# Side-chain changes in a minibinder against an acyl carrier protein

An arginine projects from a helix of the target, an acyl carrier protein from Actinomycetes, beside a glutamate and a patch of alanines and glycine. An 83-residue minibinder was modelled against this site. The structures and all effects on binding described here came from computation, not experiment.

Target sequence, possibly a single domain: MPAADPSLSTRLRGMSAGERERLLLDVVTECTSSVLGYHDPAELEPDLTFPEAGVDSLTATEIRGRIAARIGVPVPRARFDAGTTLAEAAVILAALVAEAHEASDV

Starting binder: SDAFYRRLLRRIERLLQSPNLTKSQREFLNLIAAMIEEYMRARANGDEEEDFFFVRFFQENLDDAVDYLIILRDRLERAERQQ

Structure prediction before any mutation:
Amino acid sequence: MPAADPSLSTRLRGMSAGERERLLLDVVTECTSSVLGYHDPAELEPDLTFPEAGVDSLTATEIRGRIAARIGVPVPRARFDAGTTLAEAAVILAALVAEAHEASDV
Amino acid sequence: SDAFYRRLLRRIERLLQSPNLTKSQREFLNLIAAMIEEYMRARANGDEEEDFFFVRFFQENLDDAVDYLIILRDRLERAERQQ
Repeated sequence: MPAADPSLSTRLRGMSAGERERLLLDVVTECTSSVLGYHDPAELEPDLTFPEAGVDSLTATEIRGRIAARIGVPVPRARFDAGTTLAEAAVILAALVAEAHEASDV
Repeated sequence: SDAFYRRLLRRIERLLQSPNLTKSQREFLNLIAAMIEEYMRARANGDEEEDFFFVRFFQENLDDAVDYLIILRDRLERAERQQ
């Protein structure tokens, strides 16, 4: 095992549901703003949908990939649609993290 | 097989030569390459059982990575023709 920092997924296991969702919203906002080149992440309000923020198929794939690498959990495209807001994405990611933790317990 | 993954790494290397890459695209290409290299290293070392979560993680992200590489290549080629 490398002497790297523990994965964000491991840290997320110790958080309350509200803390987890808030952290994951920050991750979504940060990744989305970085990929789209926003100067100020605050421009990405939580109730924006990804198309409203300017996300297309290429950037959506990049955003999901960056989030997956950061949280250490697969982020399937099937869990999201065009109506998904940044806040809703955080909820979906929290569910994915919980599912991954349950799978590792088996 | 390893030949498939090595071919993906060569495609990434070629894409990284494009003058039309954004900073974000360059960073993500390097991330994909790192994921492929880590997966190949884990297979070579026989660590699949110890890294079951990692193997599943990589498999789910690889399909997205391949799709990204195909779409990005097409966009970069189109941009070069329009220059």

The binder's second helix lay across that arginine, target Arg66, and its neighbor Glu62. The third helix ran from the target's Gly72–Pro74 loop, past Arg64 and Arg77, to Leu58 and Asp56. Every change was made in the binder, and each variant was compared with the current lead, initially the starting design.

## 1. Phe57Met

Phe57Met was predicted to be tolerated. The phenylalanine had covered target Ala68, Ala69, Gly72, Val73 and Pro74, and methionine still reached Ala68, Gly72 and Pro74. A flexible hydrophobic chain apparently served this nonpolar patch about as well as a ring, but it offered no advantage and was not kept.

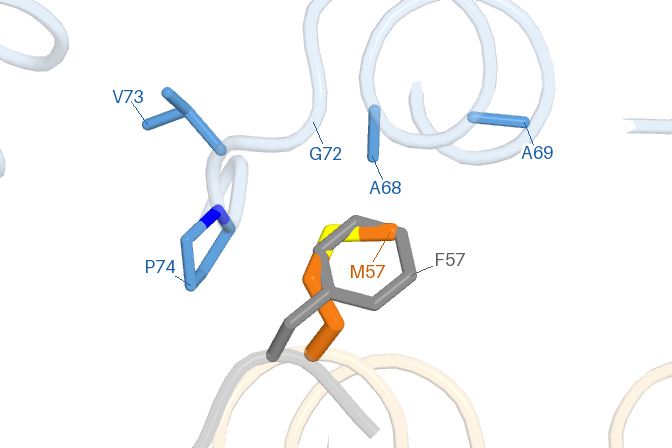
Phe57Met beside target Ala68, Ala69 and Gly72–Pro74, with the old side chain in gray, the new one in orange and target residues in blue. Only one of the repeated predictions is pictured each time, with dashes for its possible hydrogen bonds; a bond that most other predictions lack is treated as absent in the text.

## 2. Phe28Leu/Asp64Leu

With Phe28Leu/Asp64Leu, the design was far less likely to bind, by the model, and could not be placed reliably. Phe28 had rested against target Glu62, Gly65 and Arg66, while Asp64 had touched Thr61 and formed salt bridges with Arg64 and Arg77. Leucine offers neither a flat ring nor a charge, so either change could have been responsible.

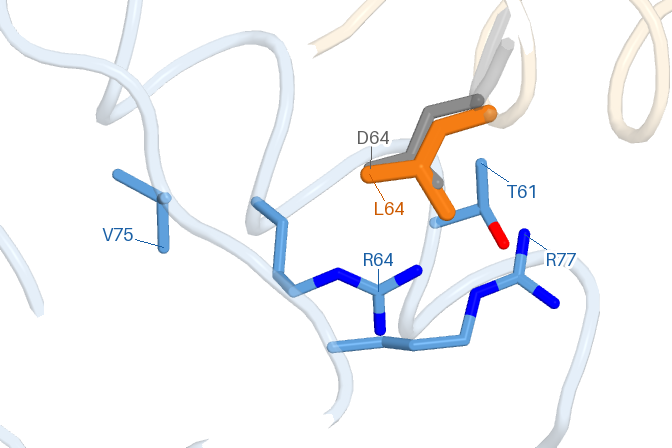
Asp64Leu, overlaid on the earlier design's pose, with target Thr61, Arg64, Val75 and Arg77.

## 3. Ser24Asp

Ser24Asp was computed to be highly unfavorable. The serine had hydrogen-bonded to target Glu62 and Arg66, and its backbone had also bonded to Arg66. The variant's position on the target was uncertain. Although aspartate might pair with the arginine, it would probably repel Glu62, to which it cannot normally donate a hydrogen bond.

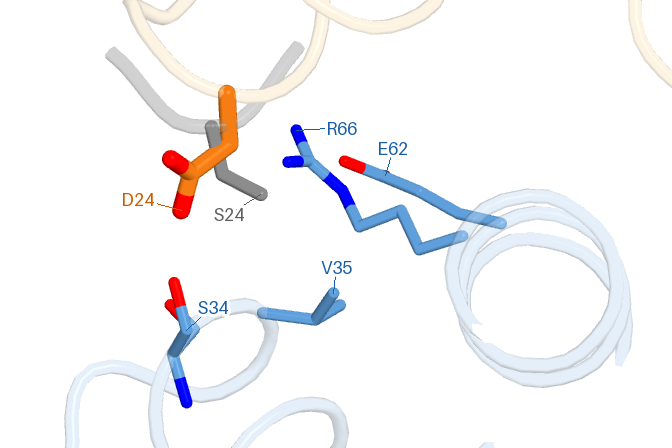
Ser24Asp with target Ser34, Val35, Glu62 and Arg66.

## 4. Phe28Ala/Phe57Met

Phe28Ala/Phe57Met was predicted to weaken binding greatly and yielded no dependable model of the complex. Both rings had lain against the target, Phe28 around Gly65 and Phe57 around Pro74. Because Phe57Met alone had been tolerated, the likelier cause was Ala28, whose methyl group could cover little of the helix surface.

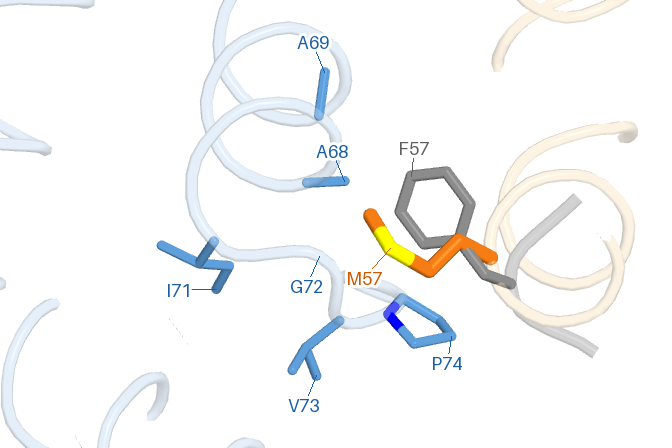
Phe57Met, superimposed on the earlier design's pose, with target Ala68, Ala69 and Ile71–Pro74.

## 5. Ser24Gly

The model rated Ser24Gly as less likely to bind. Glycine preserved the backbone hydrogen bond to target Arg66 but lost the side-chain bonds to Glu62 and Arg66. The penalty was smaller than with aspartate, suggesting that losing the hydroxyl was costly and that introducing an acid cost more.

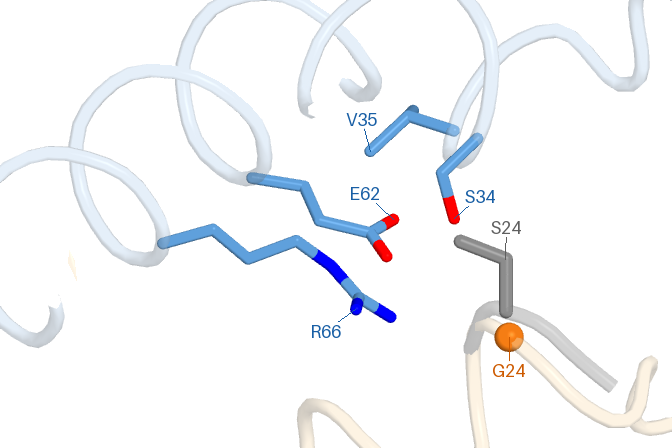
Ser24Gly with target Ser34, Val35, Glu62 and Arg66.

## 6. Tyr68Gln

Tyr68Gln was predicted to be severely damaging, and the binding arrangement became uncertain. The tyrosine had lain over target Leu58, Thr61 and Glu62 and hydrogen-bonded to Glu62. Glutamine can also form hydrogen bonds, but it presumably could not replace the broad surface of the ring.

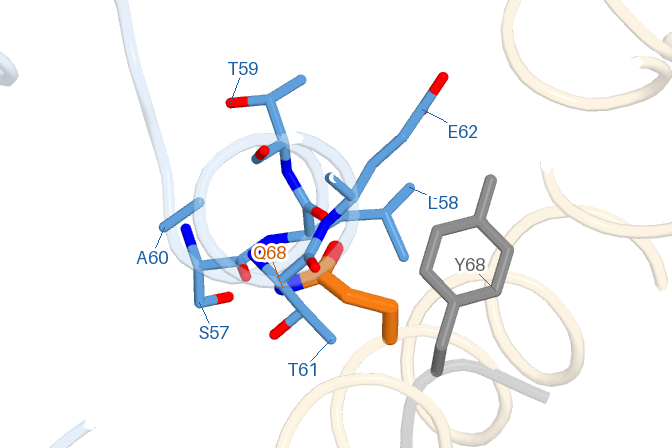
Tyr68Gln, laid onto the earlier design's pose, with target Ser57–Glu62.

## 7. Ser24Glu

Ser24Glu left the design much less likely to bind, by the model. No reliable placement emerged to show what replaced the serine's hydrogen bonds. The longer acid fared as the shorter one had, consistent with a position that has little room for bulk or negative charge beside target Glu62.

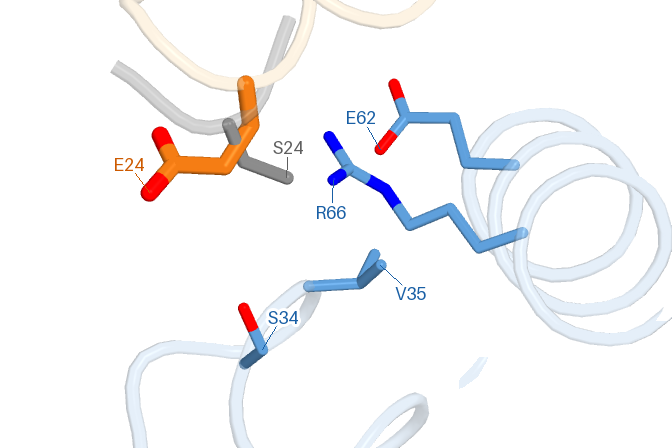
Ser24Glu with target Ser34, Val35, Glu62 and Arg66.

## 8. Phe53Pro/Glu60Gly

Phe53Pro/Glu60Gly left predicted binding essentially unchanged. Position 53 lost its contacts with target Gly72 and Val73, and Gly60 only grazed Pro74, against which the glutamate had rested. Binder Met35 meanwhile gained contact with target Ala69. This edge of the interface seemed to contribute little, since even two residues that tend to disrupt helices were accepted. The current lead stayed in place.

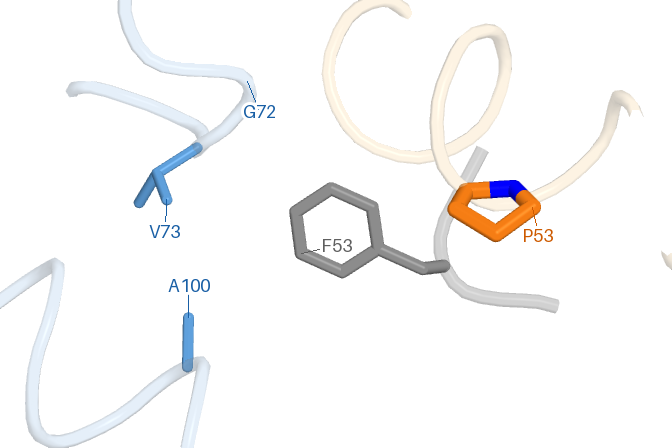
Phe53Pro with target Gly72, Val73 and Ala100.

## 9. Tyr68Phe/Arg75Asn

Tyr68Phe/Arg75Asn was computed to be unfavorable, with the binder's placement in doubt. Phenylalanine kept the ring but lacked the hydroxyl for bonding to target Glu62. Asparagine lacked the charge and length with which Arg75 had paired with target Asp56 and leaned against Leu58. The two effects could not be separated.

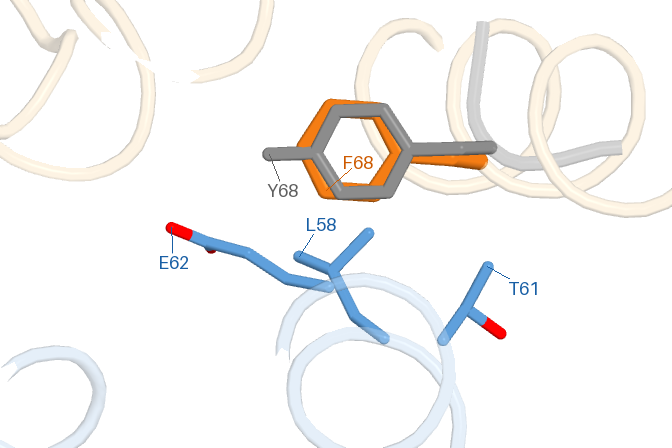
Tyr68Phe with target Leu58, Thr61 and Glu62.

## 10. Phe28Trp

Phe28Trp was predicted to weaken binding. Tryptophan met the same target residues as phenylalanine, Glu62, Gly65 and Arg66, while binder Phe53 lost contact with target Val73. These contacts did not clearly explain the result, although the larger ring may have fitted less well over the glycine.

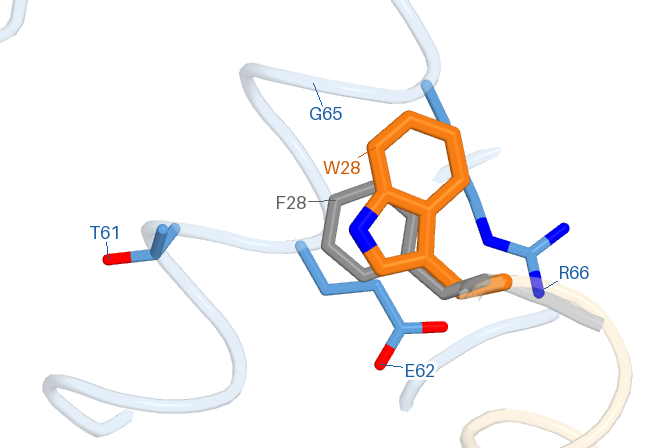
Phe28Trp with target Thr61, Glu62, Gly65 and Arg66.

## 11. Asp67Glu

The computed effect of Asp67Glu was neutral. Glutamate maintained the salt bridge to target Arg77, and binder Phe53 slipped away from target Val73 at no evident cost. The flexible arginine could apparently accommodate either length of acid. The change was not adopted at this stage.

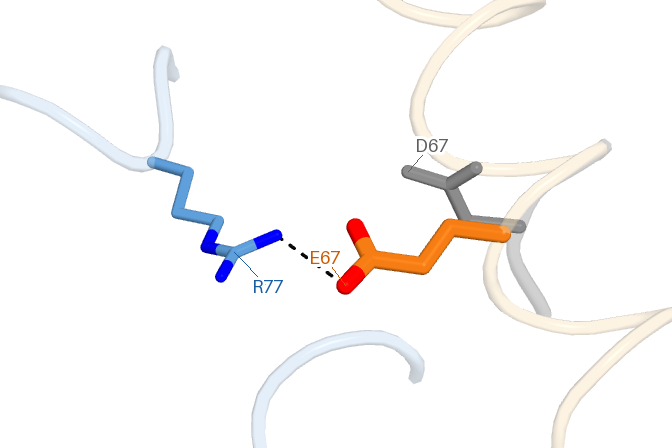
Asp67Glu with target Arg77.

## 12. Phe28Leu

On its own, Phe28Leu was predicted to be highly damaging and gave no trustworthy pose. This change was therefore enough to account for variant 2, leaving the effect of Asp64Leu unknown. Target Gly65 has no side chain and exposes a flat stretch of helix between Glu62 and Arg66, which probably suited a phenyl ring better than branched leucine.

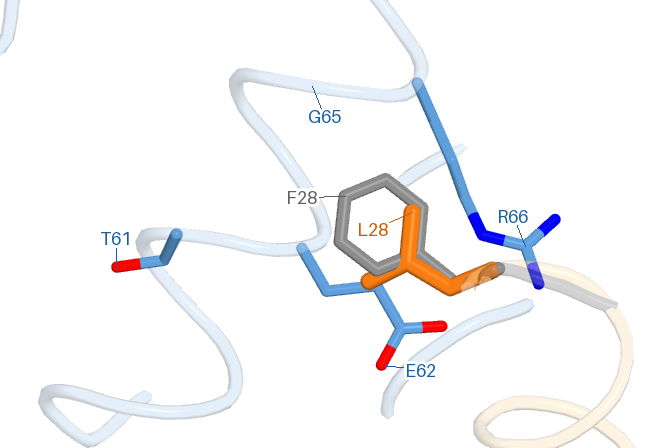
Phe28Leu, overlaid on the earlier design's pose, with target Thr61, Glu62, Gly65 and Arg66.

## 13. Asn61Ala

Asn61Ala made the design far less likely to bind, by the model, and its placement was unresolved. The asparagine had only brushed target Ala68, Pro74 and Val75, so its contacts did not explain so large a loss. It may have filled space between the proteins that alanine left empty.

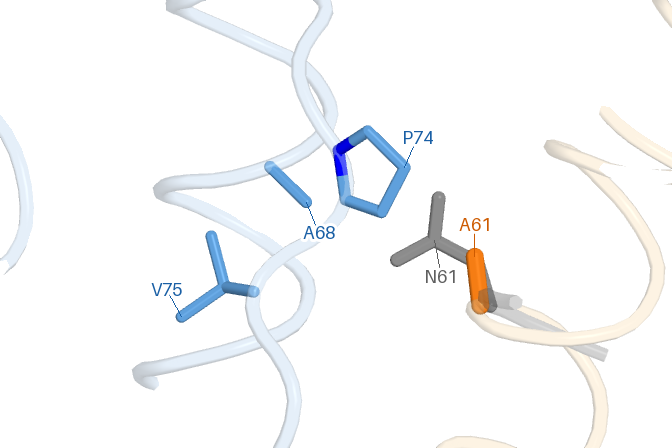
Asn61Ala, superimposed on the earlier design's pose, with target Ala68, Pro74 and Val75.

## 14. Phe57Ala

Phe57Ala was predicted to be tolerated, without improving on the current lead. Alanine remained against target Val73 and Pro74 but gave up Ala68, Ala69 and Gly72. In the starting design, the ring's extensive contacts thus appeared dispensable, in contrast to those of binder Phe28.

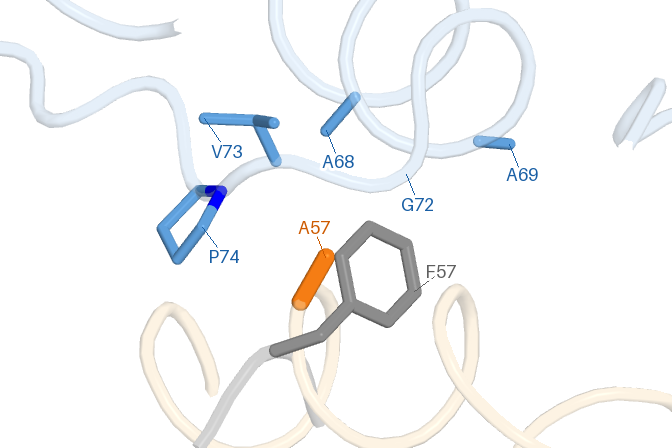
Phe57Ala with target Ala68, Ala69 and Gly72–Pro74.

## 15. Met35Gln

Met35Gln was computed to be favorable and became the current lead. The methionine had made no persistent contact with the target, and glutamine only skimmed Ala69, while binder Phe53 lost contact with target Val73. These small shifts did not account for the gain. A polar side chain may have better suited a partly exposed position at the rim.

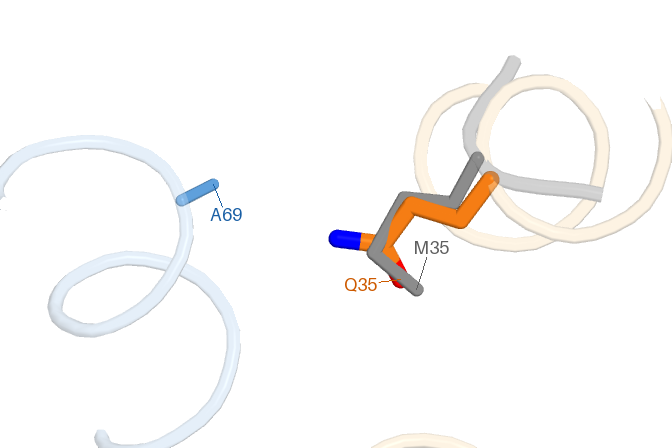
Met35Gln with target Ala69.

## 16. Ala65Tyr/Asp67Glu

Adding Ala65Tyr/Asp67Glu was predicted to be advantageous, and both changes were carried forward. Neither alanine nor tyrosine at position 65 touched the target consistently. Glu67 kept the salt bridge to target Arg77, and binder Leu31 lost contact with target Ala69. The contacts offered no explanation. Asp67Glu had been neutral in the starting design, which hinted at an indirect role for the tyrosine, but Ala65Tyr was never tested alone.

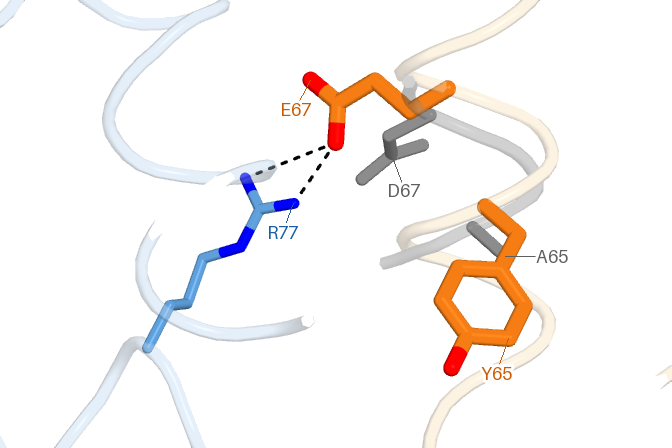
Asp67Glu and Ala65Tyr with target Arg77.

## 17. Phe57Met

In the updated lead, Phe57Met was predicted to weaken binding and was discarded. Methionine retained target Ala68, Val73 and Pro74 but lost Gly72. On the binder's second helix, Phe28 gained contact with target Thr61, and Leu31 with Arg66 and Ala69. On the third, Asp64 lost target Thr61 and Leu72 lost Leu58. The binder may have tilted slightly. Since the same change had been neutral in variant 1, its effect seemed to depend on the surrounding sequence.

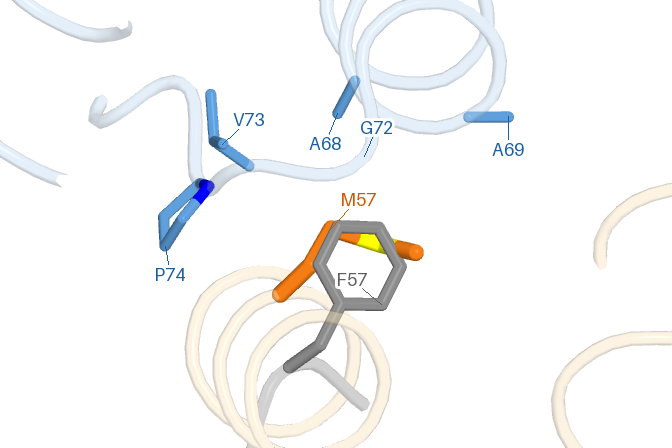
Phe57Met with target Ala68, Ala69 and Gly72–Pro74.

## 18. Asn61Met

Asn61Met was predicted to strengthen binding and was retained. Where asparagine had made only glancing contact with target Ala68, methionine settled against both Ala68 and Pro74. Together with the earlier alanine result, this suggested a nonpolar gap that a long hydrophobic side chain could fill.

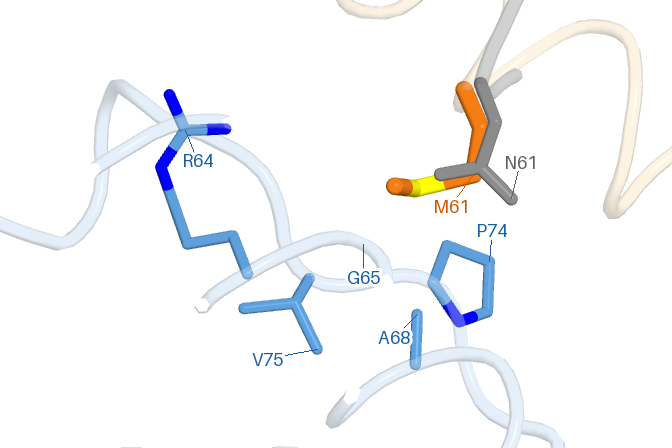
Asn61Met with target Arg64, Gly65, Ala68, Pro74 and Val75.

## The final design and the preferences of the site

The best design overall was variant 18, carrying Met35Gln/Asn61Met/Ala65Tyr/Asp67Glu. By the model, it was far more likely to bind than the starting design, and its interface was predicted with confidence.

Final binder: SDAFYRRLLRRIERLLQSPNLTKSQREFLNLIAAQIEEYMRARANGDEEEDFFFVRFFQEMLDDYVEYLIILRDRLERAERQQ

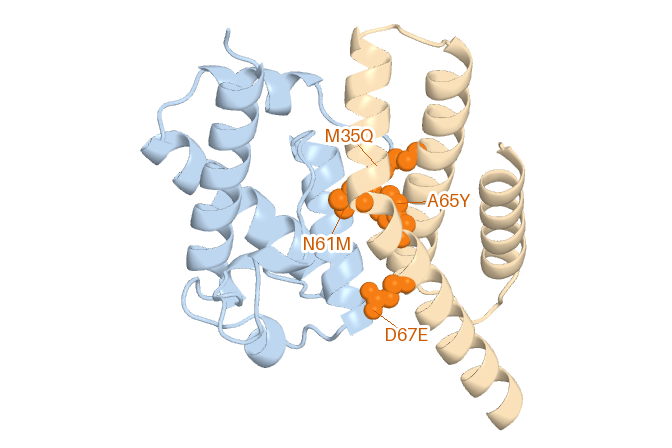
The final complex, with the target in pale blue, the binder in pale orange and the side chains that differ from the start as orange spheres.

The predictions favored a small hydrogen-bonding serine at binder position 24, facing target Glu62 and Arg66, and phenylalanine at 28, over target Gly65. They also favored tyrosine over glutamine at 68, where the final ring lay against target Leu58 and Thr61 without its original hydrogen bond to Glu62. At the target's Ala68–Pro74 patch, the preferred binder residues were methionine at 61 and, in the improved sequence, phenylalanine at 57. Glutamine at 35 and the pairing of Tyr65 with Glu67 were favored for less clear reasons.

Complementary charges accompanied this core. Binder Glu27 paired with target Arg66, Asp64 with Arg64 and Arg77, Glu67 with Arg77, and Arg75 with Asp56. Binder Ile71 and Leu72 added hydrophobic cover for target Leu58. Of these positions, only 67 was varied alone, and it accepted either acid. Binder positions 53 and 60 appeared permissive when changed together.

The predictions argued against acids or glycine at position 24, smaller or larger replacements for the phenyl ring at 28, glutamine at 68, and shortening position 61 to alanine.